Scientist: The target is a thioredoxin family protein from Bacteroidota, possibly just one domain of it: MLKFGSSGKFLITSALFLVFNSGVFAQHKQSAEAVVAGKEISFTNGTWKELTAQAAKSGKLIFVDVNTTWCGPCRLLKSTTFKDENVATYFNQHFISYSVDAEKGEGETLAEQWKVRAYPTLLLVNAEGKIVSRQIGYVNAERLLSWGKESAAQGPVAAR

The starting design is a 64-residue minibinder: MKYKVRFKIIKDAYKFPFAFFYLENNQQVMAMPIPDDVENKEDIEKLLKEYGGDEFEVLGGEVQ

Predicted complex (target, then binder):
């Protein structure tokens, strides 16, 4: 045993390997959730299939902003309500957030499937694709936060 | 507390008629595609109830 350690294994980089491994791993894990402090709702990129898969894995509802490019109140939500610190903190922690243009790509099919009748339309949707809650029109931060908290406590709700 | 709104119906804005909704301070809060035969406050109120707009109180509006 002593002769093995002194012959060629003496300079095995085991100590250097351990030092690098522990430092990087711990720091990376802590920084991943700093996004919650970003002062705005963080919308996830991807397809609807990818979003429902993430929801199923995490157990979170999906918050959906259904909008159009010409919709003034949709832009107002993005510049005001979605940038409220209390809204952002809660929504980034409790939901996966998704923005859908109802006139483009997959968004046309989704908006039809969800029976979207007004812009903006805000939805909470579960991993099975069922609508839990629906809110139409512009809402301020206090109302959006209340809606999100109340709706997360309830099961699926029929579209209204 | 309900949002107090007025509407403007624009028959030829896009592919079909729209109702646009404004707070009393003229902030636009919603755009809604509507059937061709929707022309007055009672029609708009019925659509809002059907579409889940229970949080809006219609004060009035116009067709442009």
């Amino acid at each position: 045993m002593l002769k093995f350690g002194s012959s060629g294994k003496f300079l095995i980089t085991s100590a250097l390997f351990l030092v690098f491994n522990s430092g990087v791993f711990a720091q990376h894990k802590q920084s991943a959730e700093a996004v919650v402090a970003g002062k705005e709702i963080s919308f996830t990129n991807g397809t609807w299939k990818e979003l429902t898969a993430q929801a199923a894995k995490s157990g979170k509802l999906i918050f959906v902003d259904v909008n159009t490019t010409w919709c003034g109140p949709c832009r107002l939500l993005k510049s005001t309500t979605f940038k409220d610190e209390n809204v952002a903190t809660y929504f980034n922690q409790h939901f996966i957030s998704y923005s859908v243009d109802a006139e483009k790509g997959e968004g046309e099919t989704l908006a039809e499937q969800w029976k979207v009748r007004a812009y903006p339309t805000l939805l909470l949707v579960n991993a099975e694709g069922k609508i839990v809650s629906r809110q139409i029109g512009y809402v301020n931060a206090e109302r959006l936060l209340s809606w999100g908290k109340e709706s997360a406590a309830q099961g699926p709700v029929a579209a209204r | 507390m309900k949002y107090k709104v007025r509407f403007k119906i624009i028959k030829d804005a896009y592919k079909f008629p729209f109702a646009f909704f404004y707070l009393e301070n003229n902030q636009q809060v919603m755009a809604m595609p509507i059937p061709d035969d929707v022309e007055n406050k009672e029609d708009i109120e019925k659509l809002l109830k059907e579409y889940g707009g229970d949080e809006f109180e219609v004060l009035g509006g116009e067709v442009q």

Where does it sit?

Colleague: It covers target loops around W70, A118 and Y138, along with nearby P73 and I136. On the binder's third strand, V29 and A31 form backbone hydrogen bonds with target Y138 and Y119, respectively. All structures and outcomes here are computed predictions, plausible but unconfirmed by measurement.

Scientist: What does Y to R at binder position 3 do?

Colleague: It is predicted to be tolerated, with no gain, so the starting design stays. On the first strand, arginine still rests against target R143 and adds a hydrogen bond to the Y138 backbone. The neighboring positive charges, and the loss of binder M30's contacts, may cancel that benefit.

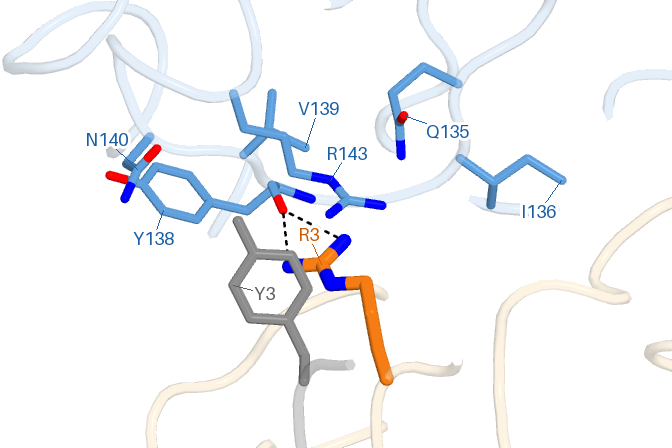
Y to R at position 3 near target Y138 and R143, with the old side chain gray, the new one orange and target residues blue. Each close-up shows one of several predicted models, with close polar atoms joined by dashes; a bond that most other predictions lack is treated as absent in the text.

Scientist: And D to L at position 54?

Colleague: The variant scores about level and is set aside. Neither side chain holds a lasting target contact from this loop, though binder E55 loses its salt bridge to target R143.

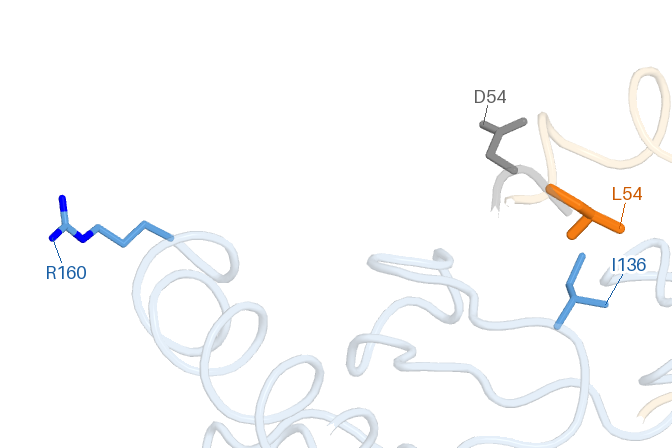
D to L at position 54, with target I136 and R160.

Scientist: What about Y to R at position 51?

Colleague: That is predicted to be advantageous, giving the best design so far. This helix position still lies against target R117, but arginine also donates a hydrogen bond to its backbone, which apparently outweighs the repulsion between like charges.

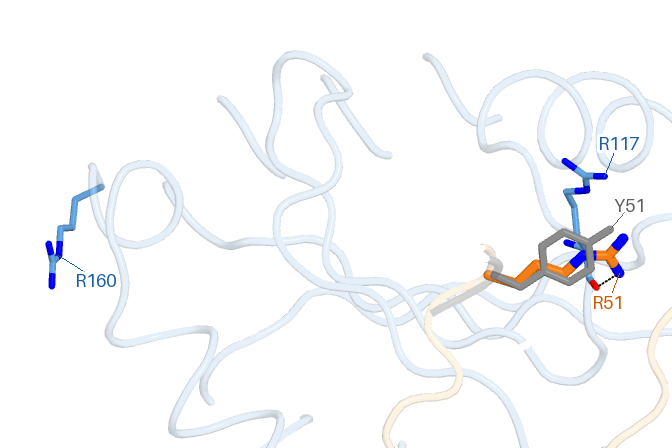
Y to R at position 51, with target R117.

Scientist: M to R at position 30?

Colleague: It is predicted to be severely damaging, and the binder has no reliable placement. From the third strand, methionine nestles against target A118, I136 and G137. That nonpolar patch probably cannot compensate for burying a charge.

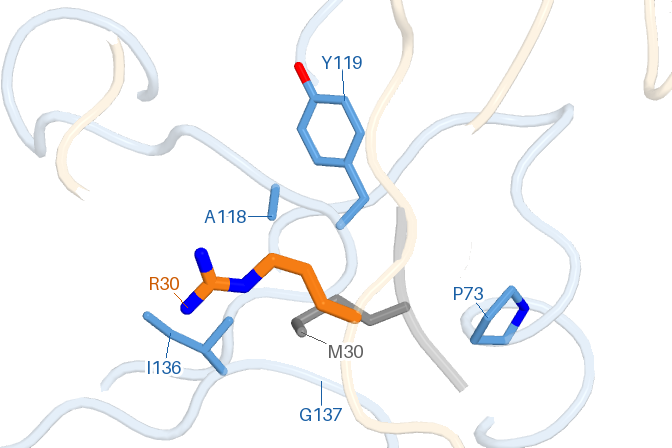
M to R at position 30, with target A118, I136 and G137.

Scientist: How about M to E at position 32?

Colleague: This scores far below the best design so far. Methionine, further along the same strand, covers target A118, whereas glutamate leaves the binding arrangement uncertain. A carboxylate likely pays heavily for shedding water beside alanine.

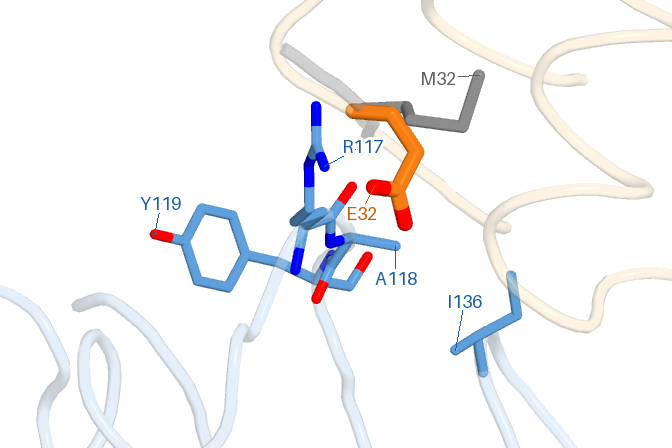
M to E at position 32, overlaid on the earlier design's pose, with target R117 and A118.

Scientist: F to L at position 56?

Colleague: The variant is predicted to bind worse. Phenylalanine on the fourth strand reaches target I136 and G137, and leucine seems too small to do so. Binder M32 also loses touch with target A118.

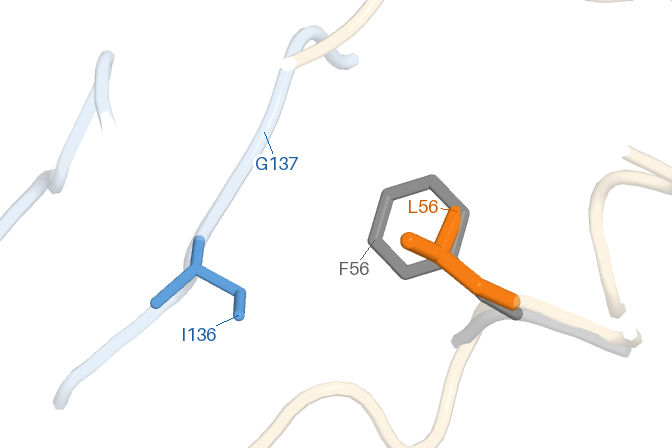
F to L at position 56, with target I136 and G137.

Scientist: What happens with Q to I at position 28?

Colleague: It is predicted to be strongly damaging. Both side chains meet target P73 from this loop, so the contacts leave the drop unexplained.

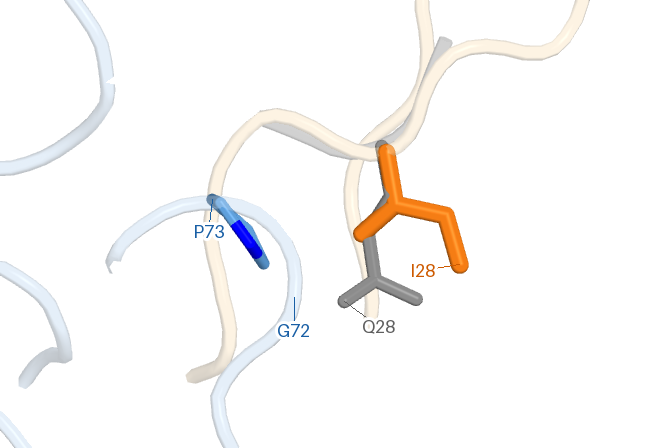
Q to I at position 28, with target G72 and P73.

Scientist: And F to M at position 18?

Colleague: The edit is predicted to be tolerated, but is not kept. This second-strand position gives up target Y119 while holding on to W70, suggesting that a flexible nonpolar chain can stand in for the ring.

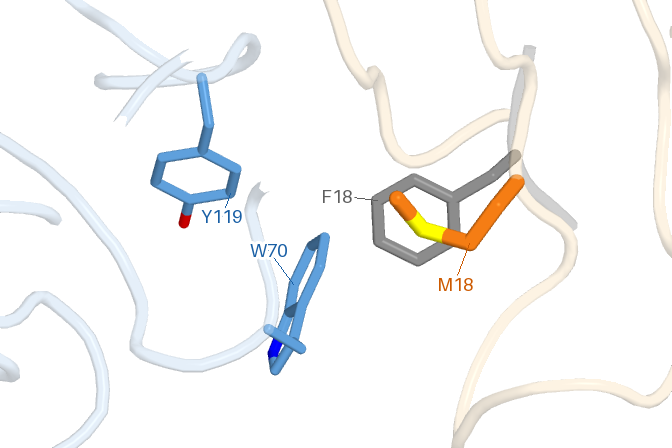
F to M at position 18, with target W70 and Y119.

Scientist: What about Y to R at position 3, with binder R51 present?

Colleague: Here it is predicted to bind better, and is carried forward. Tyrosine's contact with target V139 and hydrogen bond to the N140 backbone give way to a bond to the Y138 backbone, still beside R143. This time binder M30 keeps target I136 and G137, which may explain why the same edit fares differently.

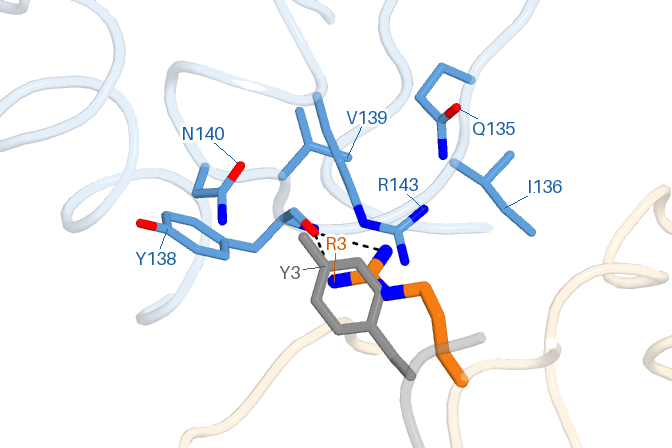
Y to R at position 3, with target Y138, N140 and R143.

Scientist: F to G at position 18, together with M to R at position 30?

Colleague: The pair is predicted to be very damaging, with no dependable bound structure. Glycine removes the side chain facing target W70, and arginine replaces the one on I136 and G137. The arginine edit is harmful alone, so glycine's share is unknown.

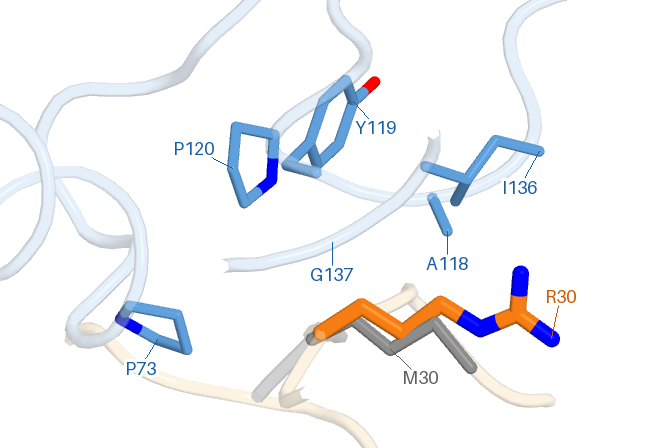
M to R at position 30, with target A118, I136 and G137.

Scientist: R to W at position 51?

Colleague: That scores far below the best design so far. Tryptophan still leans on target R117 but lacks the hydrogen bond to its backbone, and binder M30 loses target I136 and G137. The bulky ring may disturb the surrounding fit.

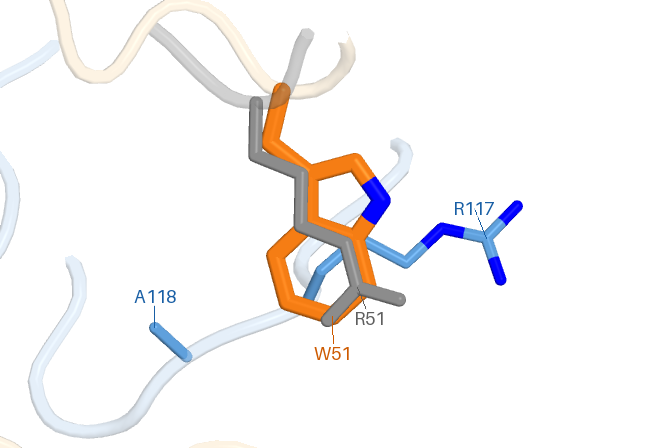
R to W at position 51, with target R117 and A118.

Scientist: How do R to A at position 3 and E to D at position 55 fare?

Colleague: Together they are predicted to be tolerated, and neither is kept. Alanine gives up target Y138 and R143, while the shorter aspartate in the loop only grazes Q135 instead of hydrogen bonding. New packing of binder F18 on target Y119, and binder M30 on target A118, may compensate.

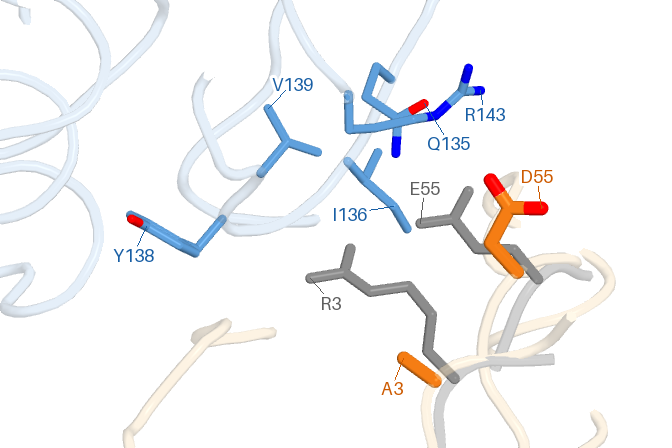
R to A at position 3 and E to D at position 55, with target Q135, Y138 and R143.

Scientist: Q to N at position 27, with V to I at position 29?

Colleague: This variant is predicted to bind worse. Isoleucine preserves the backbone pairing with target Y138, but asparagine in the loop loses glutamine's contacts with L76 and Y138. Shorter reach is a plausible cause, though neither edit is isolated.

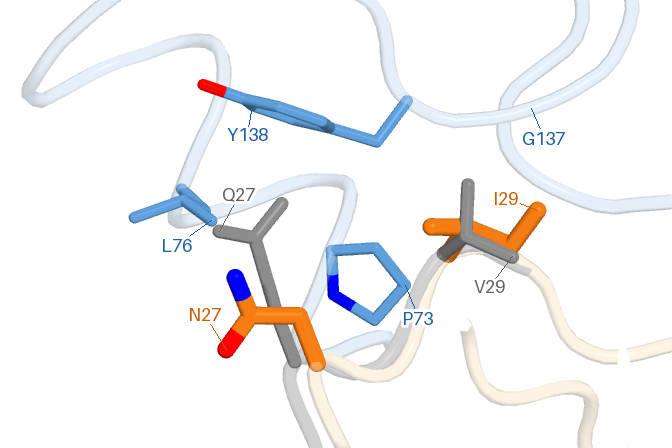
Q to N at position 27 and V to I at position 29, with target L76 and Y138.

Scientist: And R to N at position 3, with Q to F at position 27?

Colleague: They score below the best design so far. Phenylalanine covers target L76 and Y138 as glutamine does, while asparagine loses arginine's contacts. Alanine loses those too in a tolerated variant, so position 3 cannot simply take the blame.

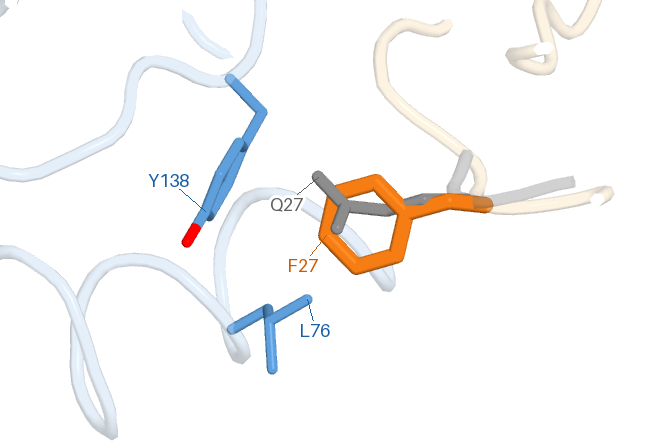
Q to F at position 27, with target L76 and Y138.

Scientist: Q to L at position 28, plus V to Y at position 29?

Colleague: The combination is predicted to bind much worse. Leucine adds contact with target G72, and tyrosine hydrogen bonds to the I136 backbone. However, binder R3 loses its bond to target Y138, and binder Q27 and M30 slip off target L76 and I136, respectively. Local gains may come at the neighbors' expense.

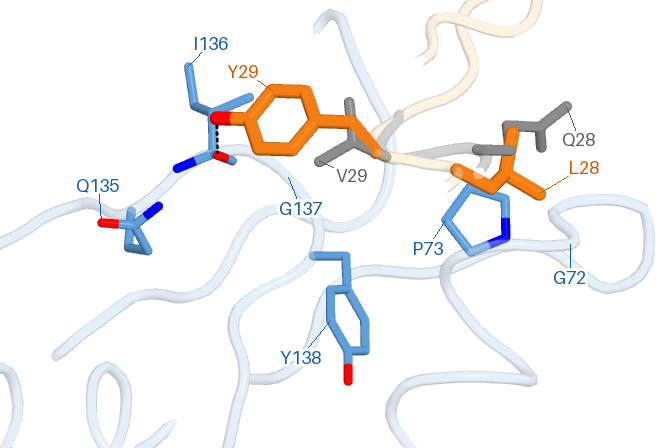
Q to L at position 28 and V to Y at position 29, with target P73, I136 and Y138.

Scientist: What does F to I at position 20 do?

Colleague: It is predicted to be advantageous, and is kept. Phenylalanine on the second strand only brushes target W70, and isoleucine has no persistent target contact. The benefit looks indirect: the smaller residue may let binder F16 and P33 make their new contacts with target W70.

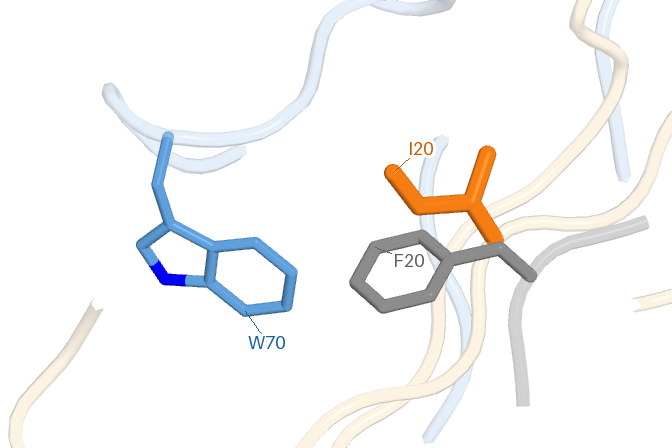
F to I at position 20, with target W70.

Scientist: F to Y at position 16?

Colleague: It scores about the same, so phenylalanine stays. In this loop, tyrosine keeps the packing on target W70 and adds hydrogen bonds to W70 and E103. These may merely repay the cost of taking polar groups out of water.

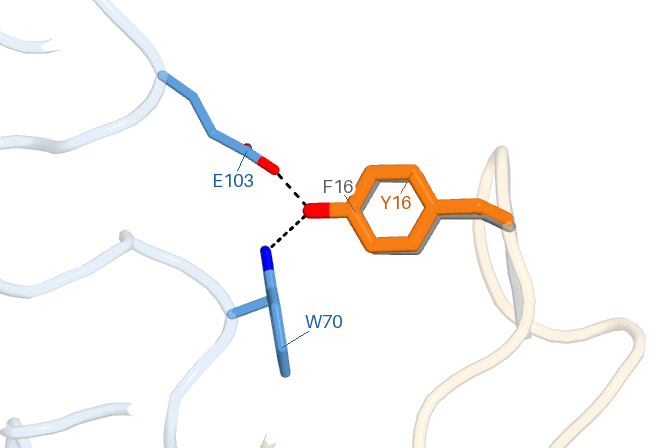
F to Y at position 16, with target W70 and E103.

Scientist: Q to M at position 28, with G to I at position 53?

Colleague: This scores above the best design so far, and both edits are kept. Methionine spans target G72 as well as P73, while isoleucine, in another loop, skims R117, A118 and I136, where glycine grazes only I136. Binder A31 gains target C71 and P73, though binder R51 loses its hydrogen bond. Broader nonpolar contact may be the reason, but neither edit can be credited alone.

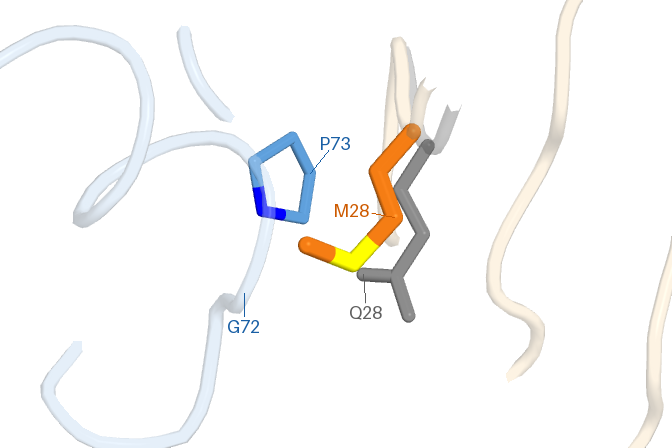
Q to M at position 28, with target G72 and P73.

Scientist: Which design is best overall?

Colleague: The one carrying R3, I20, M28, R51 and I53. It is predicted to bind far better than the start, with a confidently modelled interface: MKRKVRFKIIKDAYKFPFAIFYLENNQMVMAMPIPDDVENKEDIEKLLKERGIDEFEVLGGEVQ

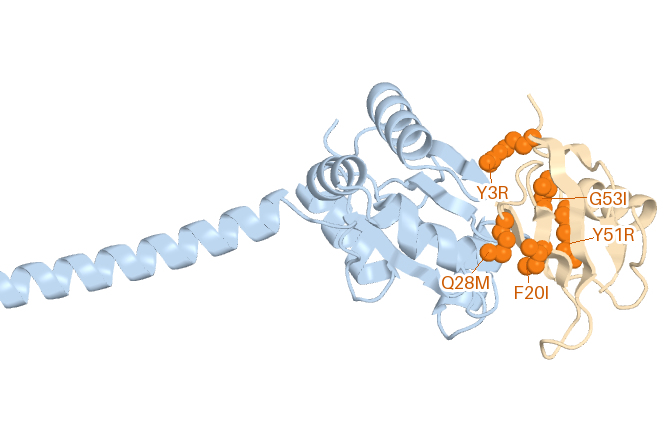
The whole complex, with the target pale blue, the binder pale orange and side chains that differ from the start as orange spheres.

Scientist: So what does this target want from a binder?

Colleague: The predictions favor a strand whose positions 29 and 31 pair with the backbone of target Y138 and Y119, with methionines at 30 and 32 over target A118. They favor nonpolar cover for target W70 from binder positions 14, 16, 18 and 33, with isoleucine preferred to phenylalanine at 20.

Arginine suits binder position 51 and, depending on context, position 3, despite the target arginines nearby. Methionine at 28 is favored alongside isoleucine at 53, as is keeping binder Q27 and V29.

The predictions argue against arginine at 30, glutamate at 32, isoleucine at 28, tryptophan at 51 and, less strongly, leucine at 56. They also suggest judging each added hydrogen bond by how well the surrounding packing survives.